The binder covers a largely helical patch on 5-carboxymethyl-2-hydroxymuconate isomerase from Pseudomonadota. One helix supplies most of this surface, mixing charged and polar side chains with exposed hydrocarbon, and a second helical segment borders it.

Target sequence: MPHIIVEYQEELADDEKVDVVLRTVHQSIADSGLFKANQIKTRAYPFRGFTNAGGSNPYIHIQARIKSGRNADNKKRLGEVILSGLTTLHIPASVITVEIIDMDRDSYGKYETK

Starting minibinder, 77 residues: EVLPRIRILEATVYRYPSGSHLVKLTFEDEKGERRSAHLYFKDGSLRASYFSYANRKPLSDAEARRLARIARELIRQ

Predicted structure:
Amino acid sequence: MPHIIVEYQEELADDEKVDVVLRTVHQSIADSGLFKANQIKTRAYPFRGFTNAGGSNPYIHIQARIKSGRNADNKKRLGEVILSGLTTLHIPASVITVEIIDMDRDSYGKYETK
Amino acid sequence: EVLPRIRILEATVYRYPSGSHLVKLTFEDEKGERRSAHLYFKDGSLRASYFSYANRKPLSDAEARRLARIARELIRQ
Repeated sequence: MPHIIVEYQEELADDEKVDVVLRTVHQSIADSGLFKANQIKTRAYPFRGFTNAGGSNPYIHIQARIKSGRNADNKKRLGEVILSGLTTLHIPASVITVEIIDMDRDSYGKYETK
Repeated sequence: EVLPRIRILEATVYRYPSGSHLVKLTFEDEKGERRSAHLYFKDGSLRASYFSYANRKPLSDAEARRLARIARELIRQ
């Protein structure tokens, strides 16, 4: 149920590095115990056009979308875990940010194919 | 100096078309604690590593070197 969306300046990582990033972020969250591994979805979107403080320093922004109901300490822990996993990969981003976003628990829809 | 005692519990090798590899390990460290590692190899070199943080001190240099050696052997299989 957590959706981890990695938005990255396209020059920071090729497709192979992105796969490494997504697998490592997944593992860092699973290892934290905050979510079961089968609940975690990760994906990435490159962006070409950008500014950073009016300049050209490339960056990464991560949206962690989770069902509402987690307390502030758990949300802060999740952000720290994601950043810790990502920074081990030595991506030359000038800044990496993580935003924890509550999804409406009561309206969240899911269909699984068995 | 002293080789750390590490027991591999599970291993997966992701092989990329470029010839790079990501090795995922689950292992017991010297104190019997279950831990995870991701080791990314490019051009024969270890370029990045992740180790589970599990409230333990970081792995020693000797432990990290042993894991890298094990990962390289797995890549050759």

The binder lays a four-stranded sheet across the main helix. Its Tyr16 and Tyr40 meet target Glu16 and Val20 at one end, its Tyr14 and Leu22 meet target Arg23 in the middle, and its Tyr50 reaches target Asp31 at the other end. Each step alters the current lead, the best design up to that point. All structures and shifts in binding are computed, not measured.

## Step 1: L25I, F41D, Y50R

For L25I, F41D and Y50R together, the predicted verdict is strongly destabilizing for binding. In the starting design, Tyr50 on strand 4 lies against target Thr24, Gln27 and Ser28 and hydrogen-bonds to Asp31. Arginine could pair with that aspartate but lacks the broad ring. Binder Leu25 and Phe41 make no lasting target contact, though replacing phenylalanine with a charge may disturb the fold. The variant cannot be placed reliably and is dropped.

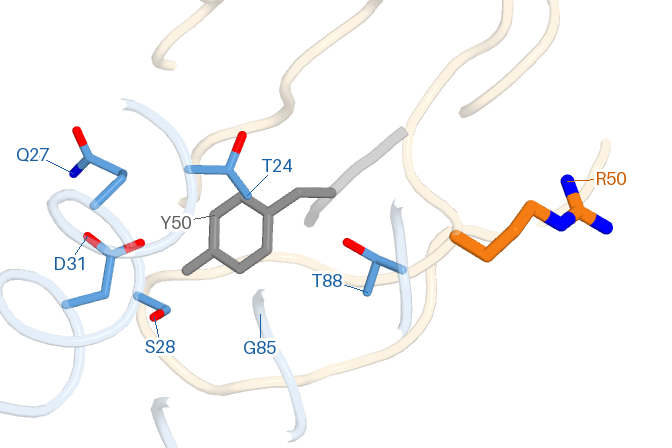
Y50R overlaid on the earlier pose, with the old side chain gray, the new one orange and target residues, including Thr24, Gln27, Ser28 and Asp31, blue. These views use one predicted model apiece and draw its polar contacts as dashes; the description keeps to bonds found in a majority of the models.

## Step 2: K24M, H38N

After K24M and H38N, predicted binding improves. On strand 2, lysine's hydrogen bond to target Gln27 gives way to methionine resting against target Arg23. On strand 3, asparagine keeps histidine's hydrogen bond to target Thr24 but gives up its packing with Arg23 and Gln27. A neutral, flexible chain plausibly suits the arginine's hydrocarbon stem better than another positive charge, although neither change is tested alone. Both are carried forward.

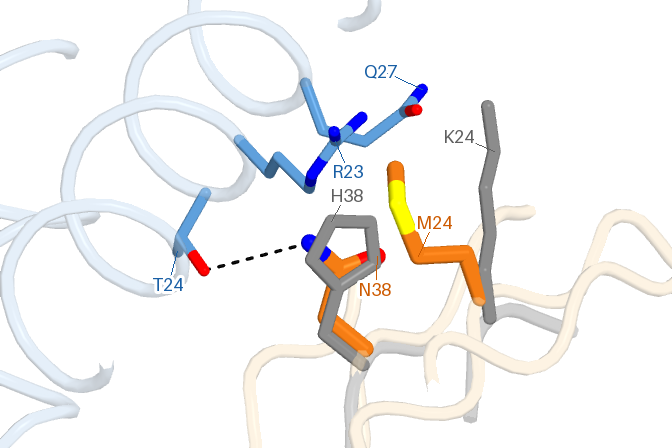
H38N and K24M beside target Arg23, Thr24 and Gln27.

## Step 3: Y16Q, Y40H, A48E

Relative to the current lead, Y16Q, Y40H and A48E are expected to be highly detrimental to binding. Binder Tyr16 on strand 1 and Tyr40 on strand 3 both cover target Glu16 and Val20, hydrogen-bonding to Asp19 and Glu16 respectively. Binder Ala48 touches target Leu89. More polar replacements probably serve these hydrophobic contacts poorly. No dependable bound arrangement emerges, and the lead stands.

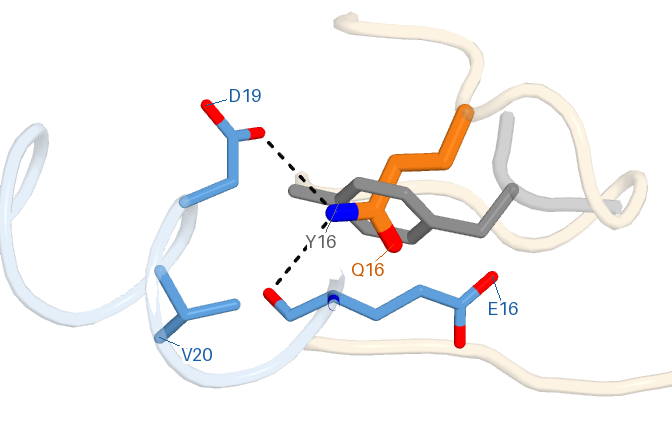
Y16Q with target Glu16, Asp19 and Val20.

## Step 4: L22F, Y40F, Y50F

Following L22F, Y40F and Y50F, the modelled complex shows severely impaired binding. Both tyrosines lose the hydroxyl, the natural donor for their hydrogen bonds to target Glu16 and Asp31. Meanwhile, a bulkier ring replaces the strand 2 leucine that fits against target Val20 and Arg23. Lost bonds or crowding could be responsible, but the variant's placement is too uncertain to tell. It is set aside.

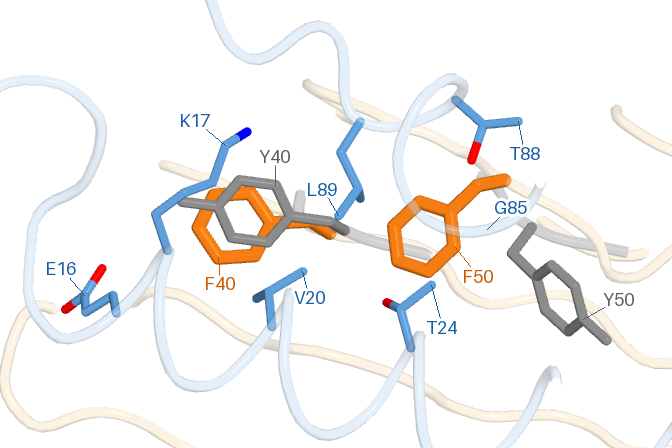
Y50F and Y40F among target residues including Glu16, Val20, Thr24 and Leu89.

## Step 5: Y14F, S49M, A68V

The combination of Y14F, S49M and A68V is computed to be stabilizing for binding. On strand 1, Phe14 stays against target Arg23 without the tyrosine's hydrogen bond, suggesting that the ring suffices. Binder residue 49 only grazes target Thr88 before and after, and residue 68, in the binder's helix, has no persistent target contact. These contacts do not explain the gain. All three changes enter the current lead.

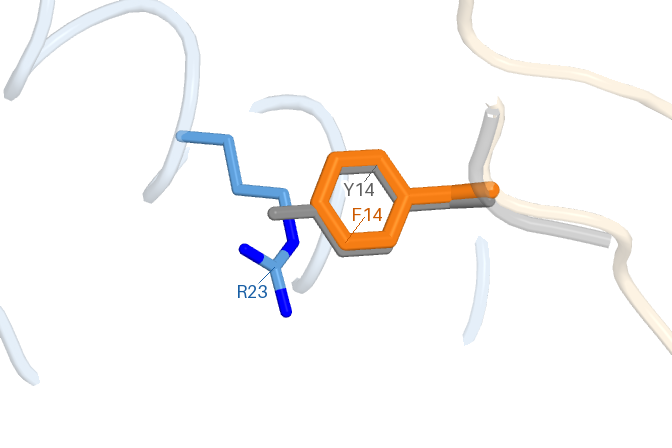
Y14F next to target Arg23.

## Step 6: T26V, E33N

Predicted binding after T26V and E33N remains comparable. The first swaps a hydroxyl for a methyl on strand 2, and the second removes a negative charge from strand 3. Neither position steadily engages the target in either form, which is consistent with the result. The changes are not adopted.

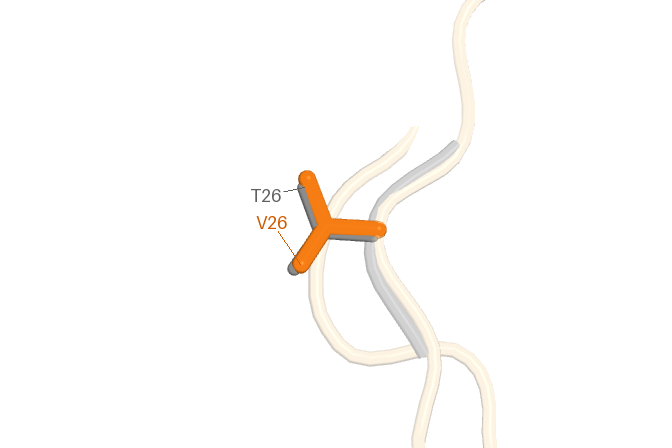
T26V, with no target residue near enough to draw.

## Step 7: Y16W, K42G, R47E

Y16W, K42G and R47E are predicted to be very harmful to binding compared with the current lead. Tryptophan is aromatic but may not reproduce tyrosine's fit against target Val20 or its bond to Asp19. Binder Lys42 and Arg47 only brush target Glu16 and His90, respectively, yet glycine can loosen a strand, and both changes remove positive charge from a binder facing several carboxylates. The variant finds no convincing placement and is discarded.

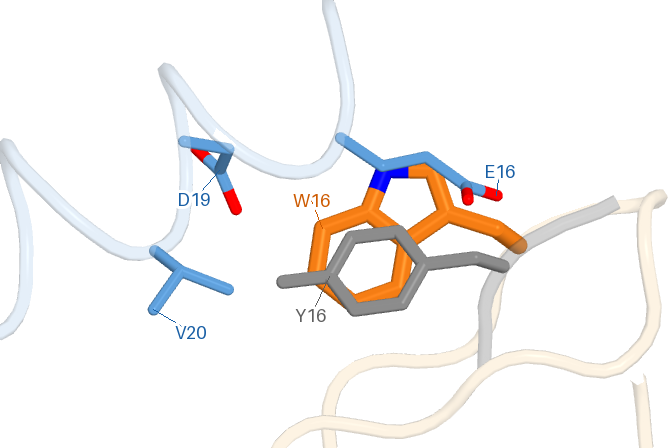
Y16W alongside target Glu16, Asp19 and Val20.

## Step 8: Y16K, Y40H

Following Y16K and Y40H, the complex shows much weaker predicted binding. Lysine might seem a good partner for target Glu16 and Asp19, but the tyrosines being replaced also cover target Val20. A slender lysine and a shorter histidine probably cannot supply that cover along with the hydrogen bonds. The bound geometry becomes uncertain, and the current lead is retained.

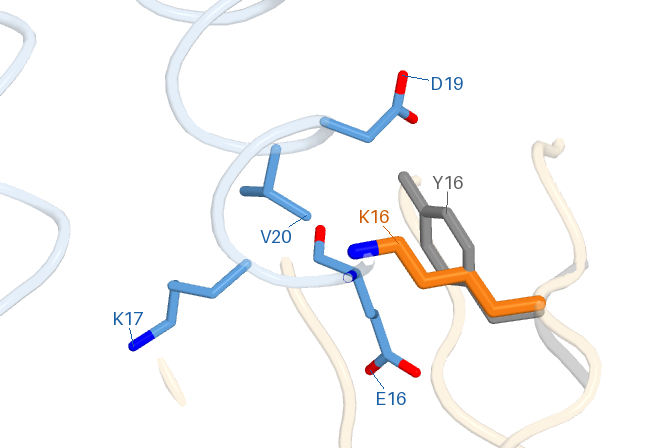
Y16K superimposed on the earlier pose, near target Glu16, Lys17, Asp19 and Val20.

## Step 9: S18H, Y40R, Y50H

With S18H, Y40R and Y50H, the computed verdict is a large destabilization of binding. Binder Ser18, in a loop, and Tyr40 both hydrogen-bond to target Glu16, while binder Tyr50 extends from the main helix to target Gly85. The replacements can all donate hydrogen bonds, so altered reach and shape may be the difficulty. Their contacts cannot be assigned with confidence, and none is kept.

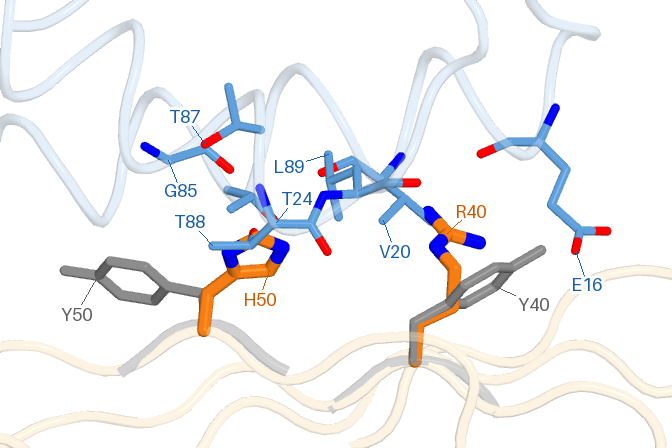
Y50H and Y40R laid onto the earlier pose, with target residues including Glu16, Val20, Thr24 and Thr88.

## Step 10: Y16F, Y50L

After Y16F and Y50L, modelled binding deteriorates sharply. Phenylalanine retains a ring but has no hydroxyl to offer target Asp19. Leucine likewise cannot bond to target Asp31 and presents less surface to Thr24, Gln27 and Ser28. Hydrophobicity alone seems insufficient at one or both positions, though the variant has no reliable pose to inspect. The current lead is unchanged.

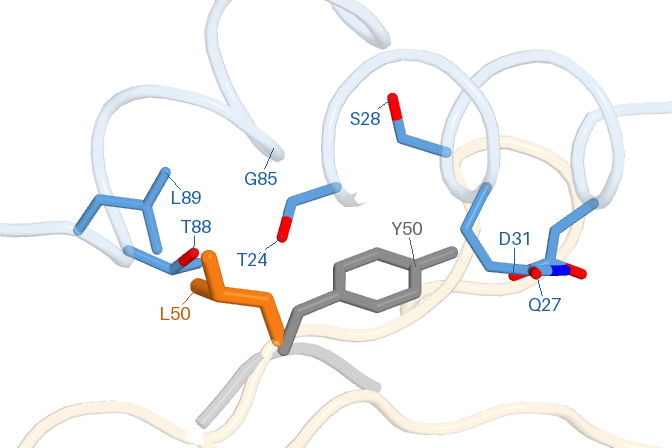
Y50L on the earlier pose, with target residues including Thr24, Gln27, Ser28 and Asp31.

## Step 11: Y16V, L22M

Y16V with L22M is expected to be strongly detrimental to binding. Valine suits a strand but is short and cannot replace the tyrosine's hydrogen bond to target Asp19. Methionine preserves hydrophobic character where leucine meets target Val20 and Arg23, at the price of greater flexibility. Losing the tyrosine is chemically more drastic, but the effects are not separated. The pair yields no well-defined complex and is dropped.

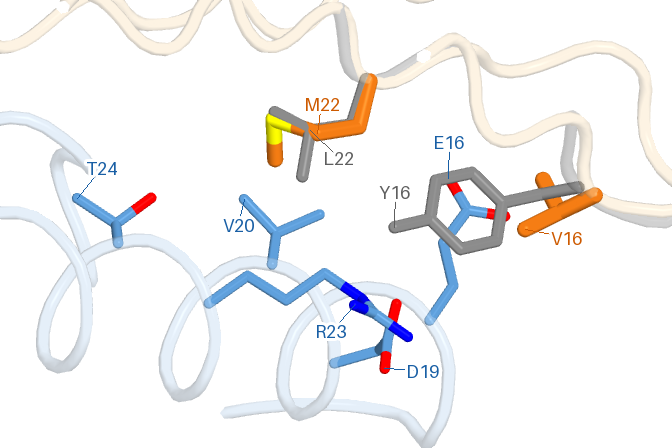
Y16V and L22M overlaid on the earlier pose, by target Glu16, Asp19, Val20, Arg23 and Thr24.

## Step 12: F14Y, M24L, Y40F

Following F14Y, M24L and Y40F, computed binding is greatly impaired. Binder Phe14 and Met24 both lean on target Arg23, and tyrosine at position 14 is already accommodated in earlier leads. Suspicion therefore falls more on the branched leucine or on the loss of Tyr40's hydrogen bond to target Glu16. The variant's position on the target is unresolved, and the current lead stays.

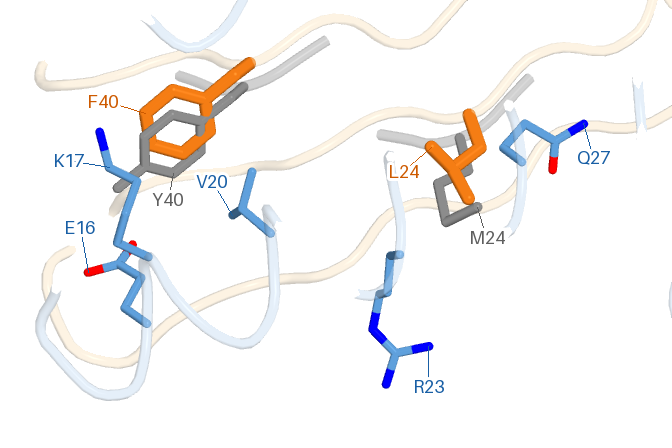
Y40F and M24L with target Glu16, Lys17, Val20, Arg23 and Gln27.

## Step 13: E33N, F51Y

The pairing of E33N and F51Y is predicted to be stabilizing for binding. Neither residue, on strands 3 and 4 respectively, holds a steady target contact before or after, so direct contacts offer no explanation. E33N also appears in the neutral step 6, which hints at a role for Tyr51, perhaps through the binder's own structure, without isolating it. Both changes join the current lead.

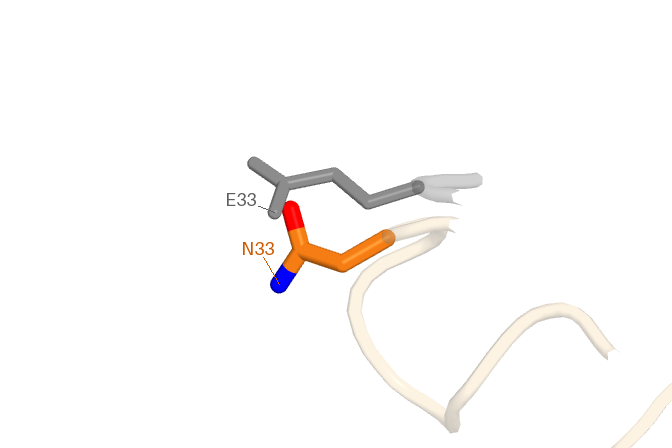
E33N, with no target residue within drawing distance.

## Step 14: Y16L, N38D, Y50K

Binding after Y16L, N38D and Y50K is predicted to deteriorate severely. The binder loses the rings that bond to target Asp19 and Asp31, with Tyr50 now also touching target Thr88 in the lead. Aspartate matches Asn38 in size but brings a charge to the contact with target Thr24, where shedding water may be costly. No trustworthy pose results, and the changes are rejected.

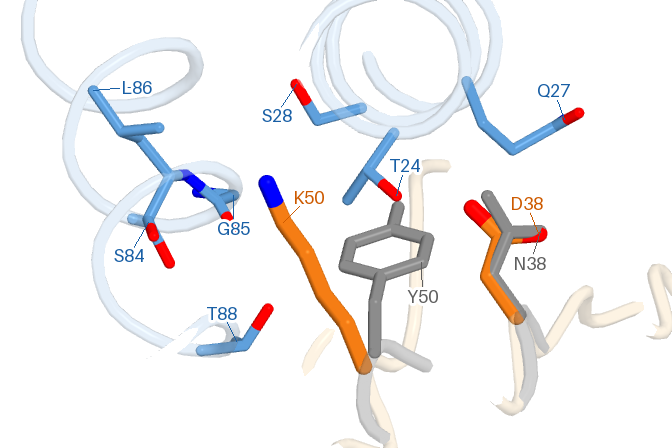
Y50K and N38D placed on the earlier pose, with target residues including Thr24, Gln27, Ser28 and Thr88.

## Step 15: F14M, Y40I, Y50S

Against the current lead, F14M, Y40I and Y50S are expected to be very damaging to binding. They remove aromatic rings along the whole helix, over target Arg23, over Glu16 and Val20, and over Thr24, Gln27 and Ser28. Serine retains a hydroxyl but probably lacks the reach to bond to target Asp31. The variant has no clear binding arrangement and is not carried forward.

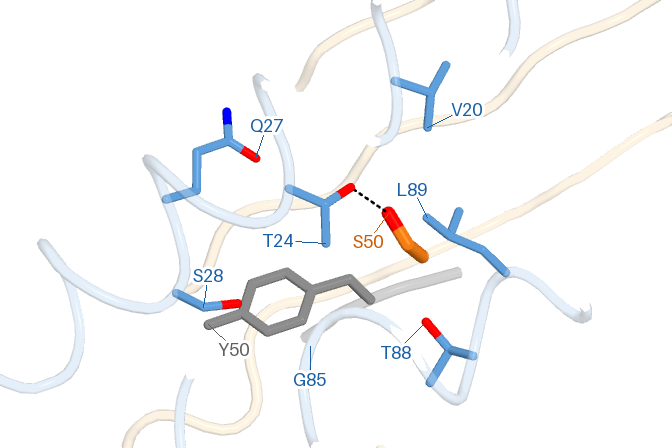
Y50S amid target residues including Thr24, Gln27, Ser28 and Thr88.

## Step 16: R47A, A48L, S52E

Following R47A, A48L and S52E, the modelled complex shows far poorer binding, although the binder can still be placed. On strand 4, Ala47 loses arginine's glancing contact with target His90, while Leu48 keeps target Leu89 and additionally reaches Lys17. In the binder's loop, Glu52 sits against target Asp31 as serine does in the lead. Repulsion between those carboxylates, or crowding by leucine, may outweigh the added contact. The current lead is kept.

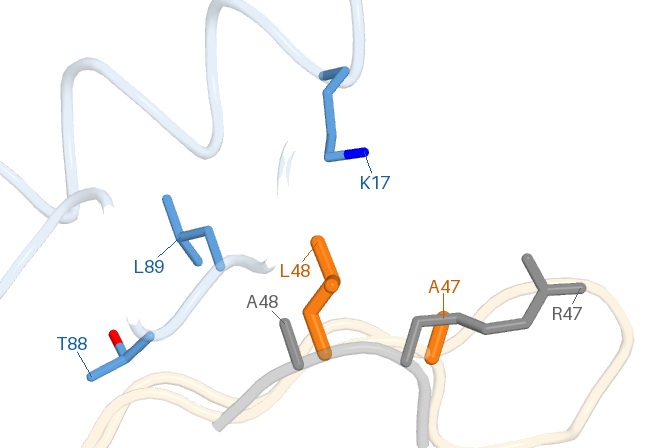
A48L and R47A near target Lys17, Thr88 and Leu89.

## Step 17: M24P, S36F, Y40F

For M24P, S36F and Y40F, the prediction is a major destabilization of binding. Proline removes the methionine lying against target Arg23 and tends to disrupt a strand. The phenylalanines cannot reproduce the hydrogen bonds from binder Ser36 to target Gln27 and Asp31, or from binder Tyr40 to target Glu16. Any of these could explain why no credible pose is found, and the variant is set aside.

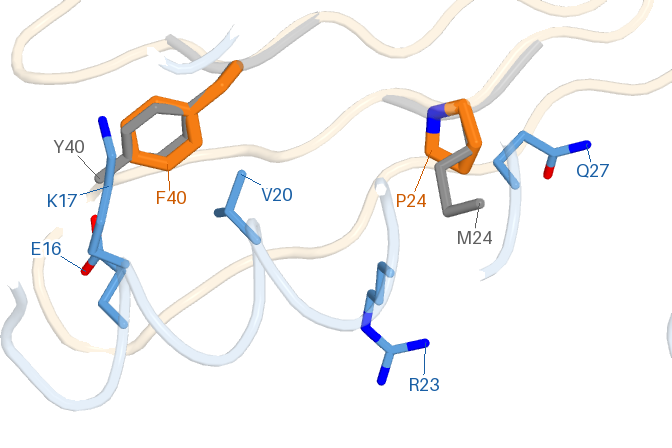
Y40F and M24P superimposed on the earlier pose, with target Glu16, Lys17, Val20, Arg23 and Gln27.

## The resulting design

The best design is the lead from step 13, carrying Y14F, K24M, E33N, H38N, S49M, F51Y and A68V. It is predicted to bind far better than the starting design, and its interface is modelled with confidence.

Final sequence: EVLPRIRILEATVFRYPSGSHLVMLTFEDEKGNRRSANLYFKDGSLRAMYYSYANRKPLSDAEARRLVRIARELIRQ

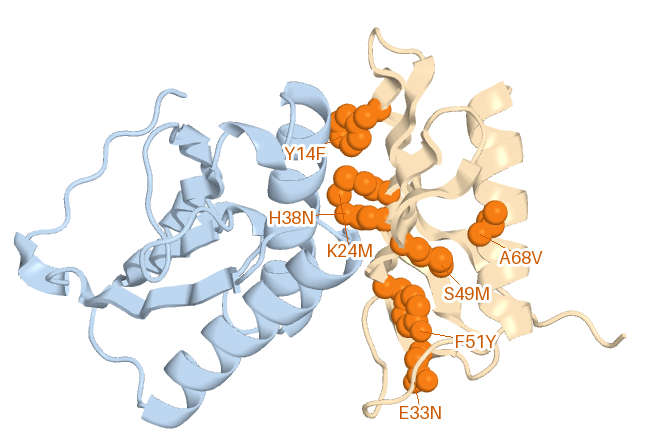
The whole final complex, with the target pale blue, the binder pale orange and side chains that differ from the start as orange spheres.

The predictions favor tyrosines at binder positions 16, 40 and 50, each covering the helix with its ring while hydrogen-bonding to a target carboxylate: Asp19, Glu16 and Asp31, respectively. Every variant replacing any of them fares far worse, although none is replaced alone. Around target Arg23, the favored side chains are hydrophobic, as in binder Phe14, Leu22 and Met24. Small, neutral polar residues complete the interface: binder Ser18 and Ser20 for target Glu16, Asn38 for target Thr24, and Ser36 for target Gln27 and Asp31.

On the evidence of combined changes, the predictions argue against exchanging those tyrosines even for other aromatics or for apparently complementary positive charges. More tentatively, they disfavor extra bulk at binder positions 22, 36 and 48, acidic residues at 38, 48 and 52, and glycine or proline in the contacting strands.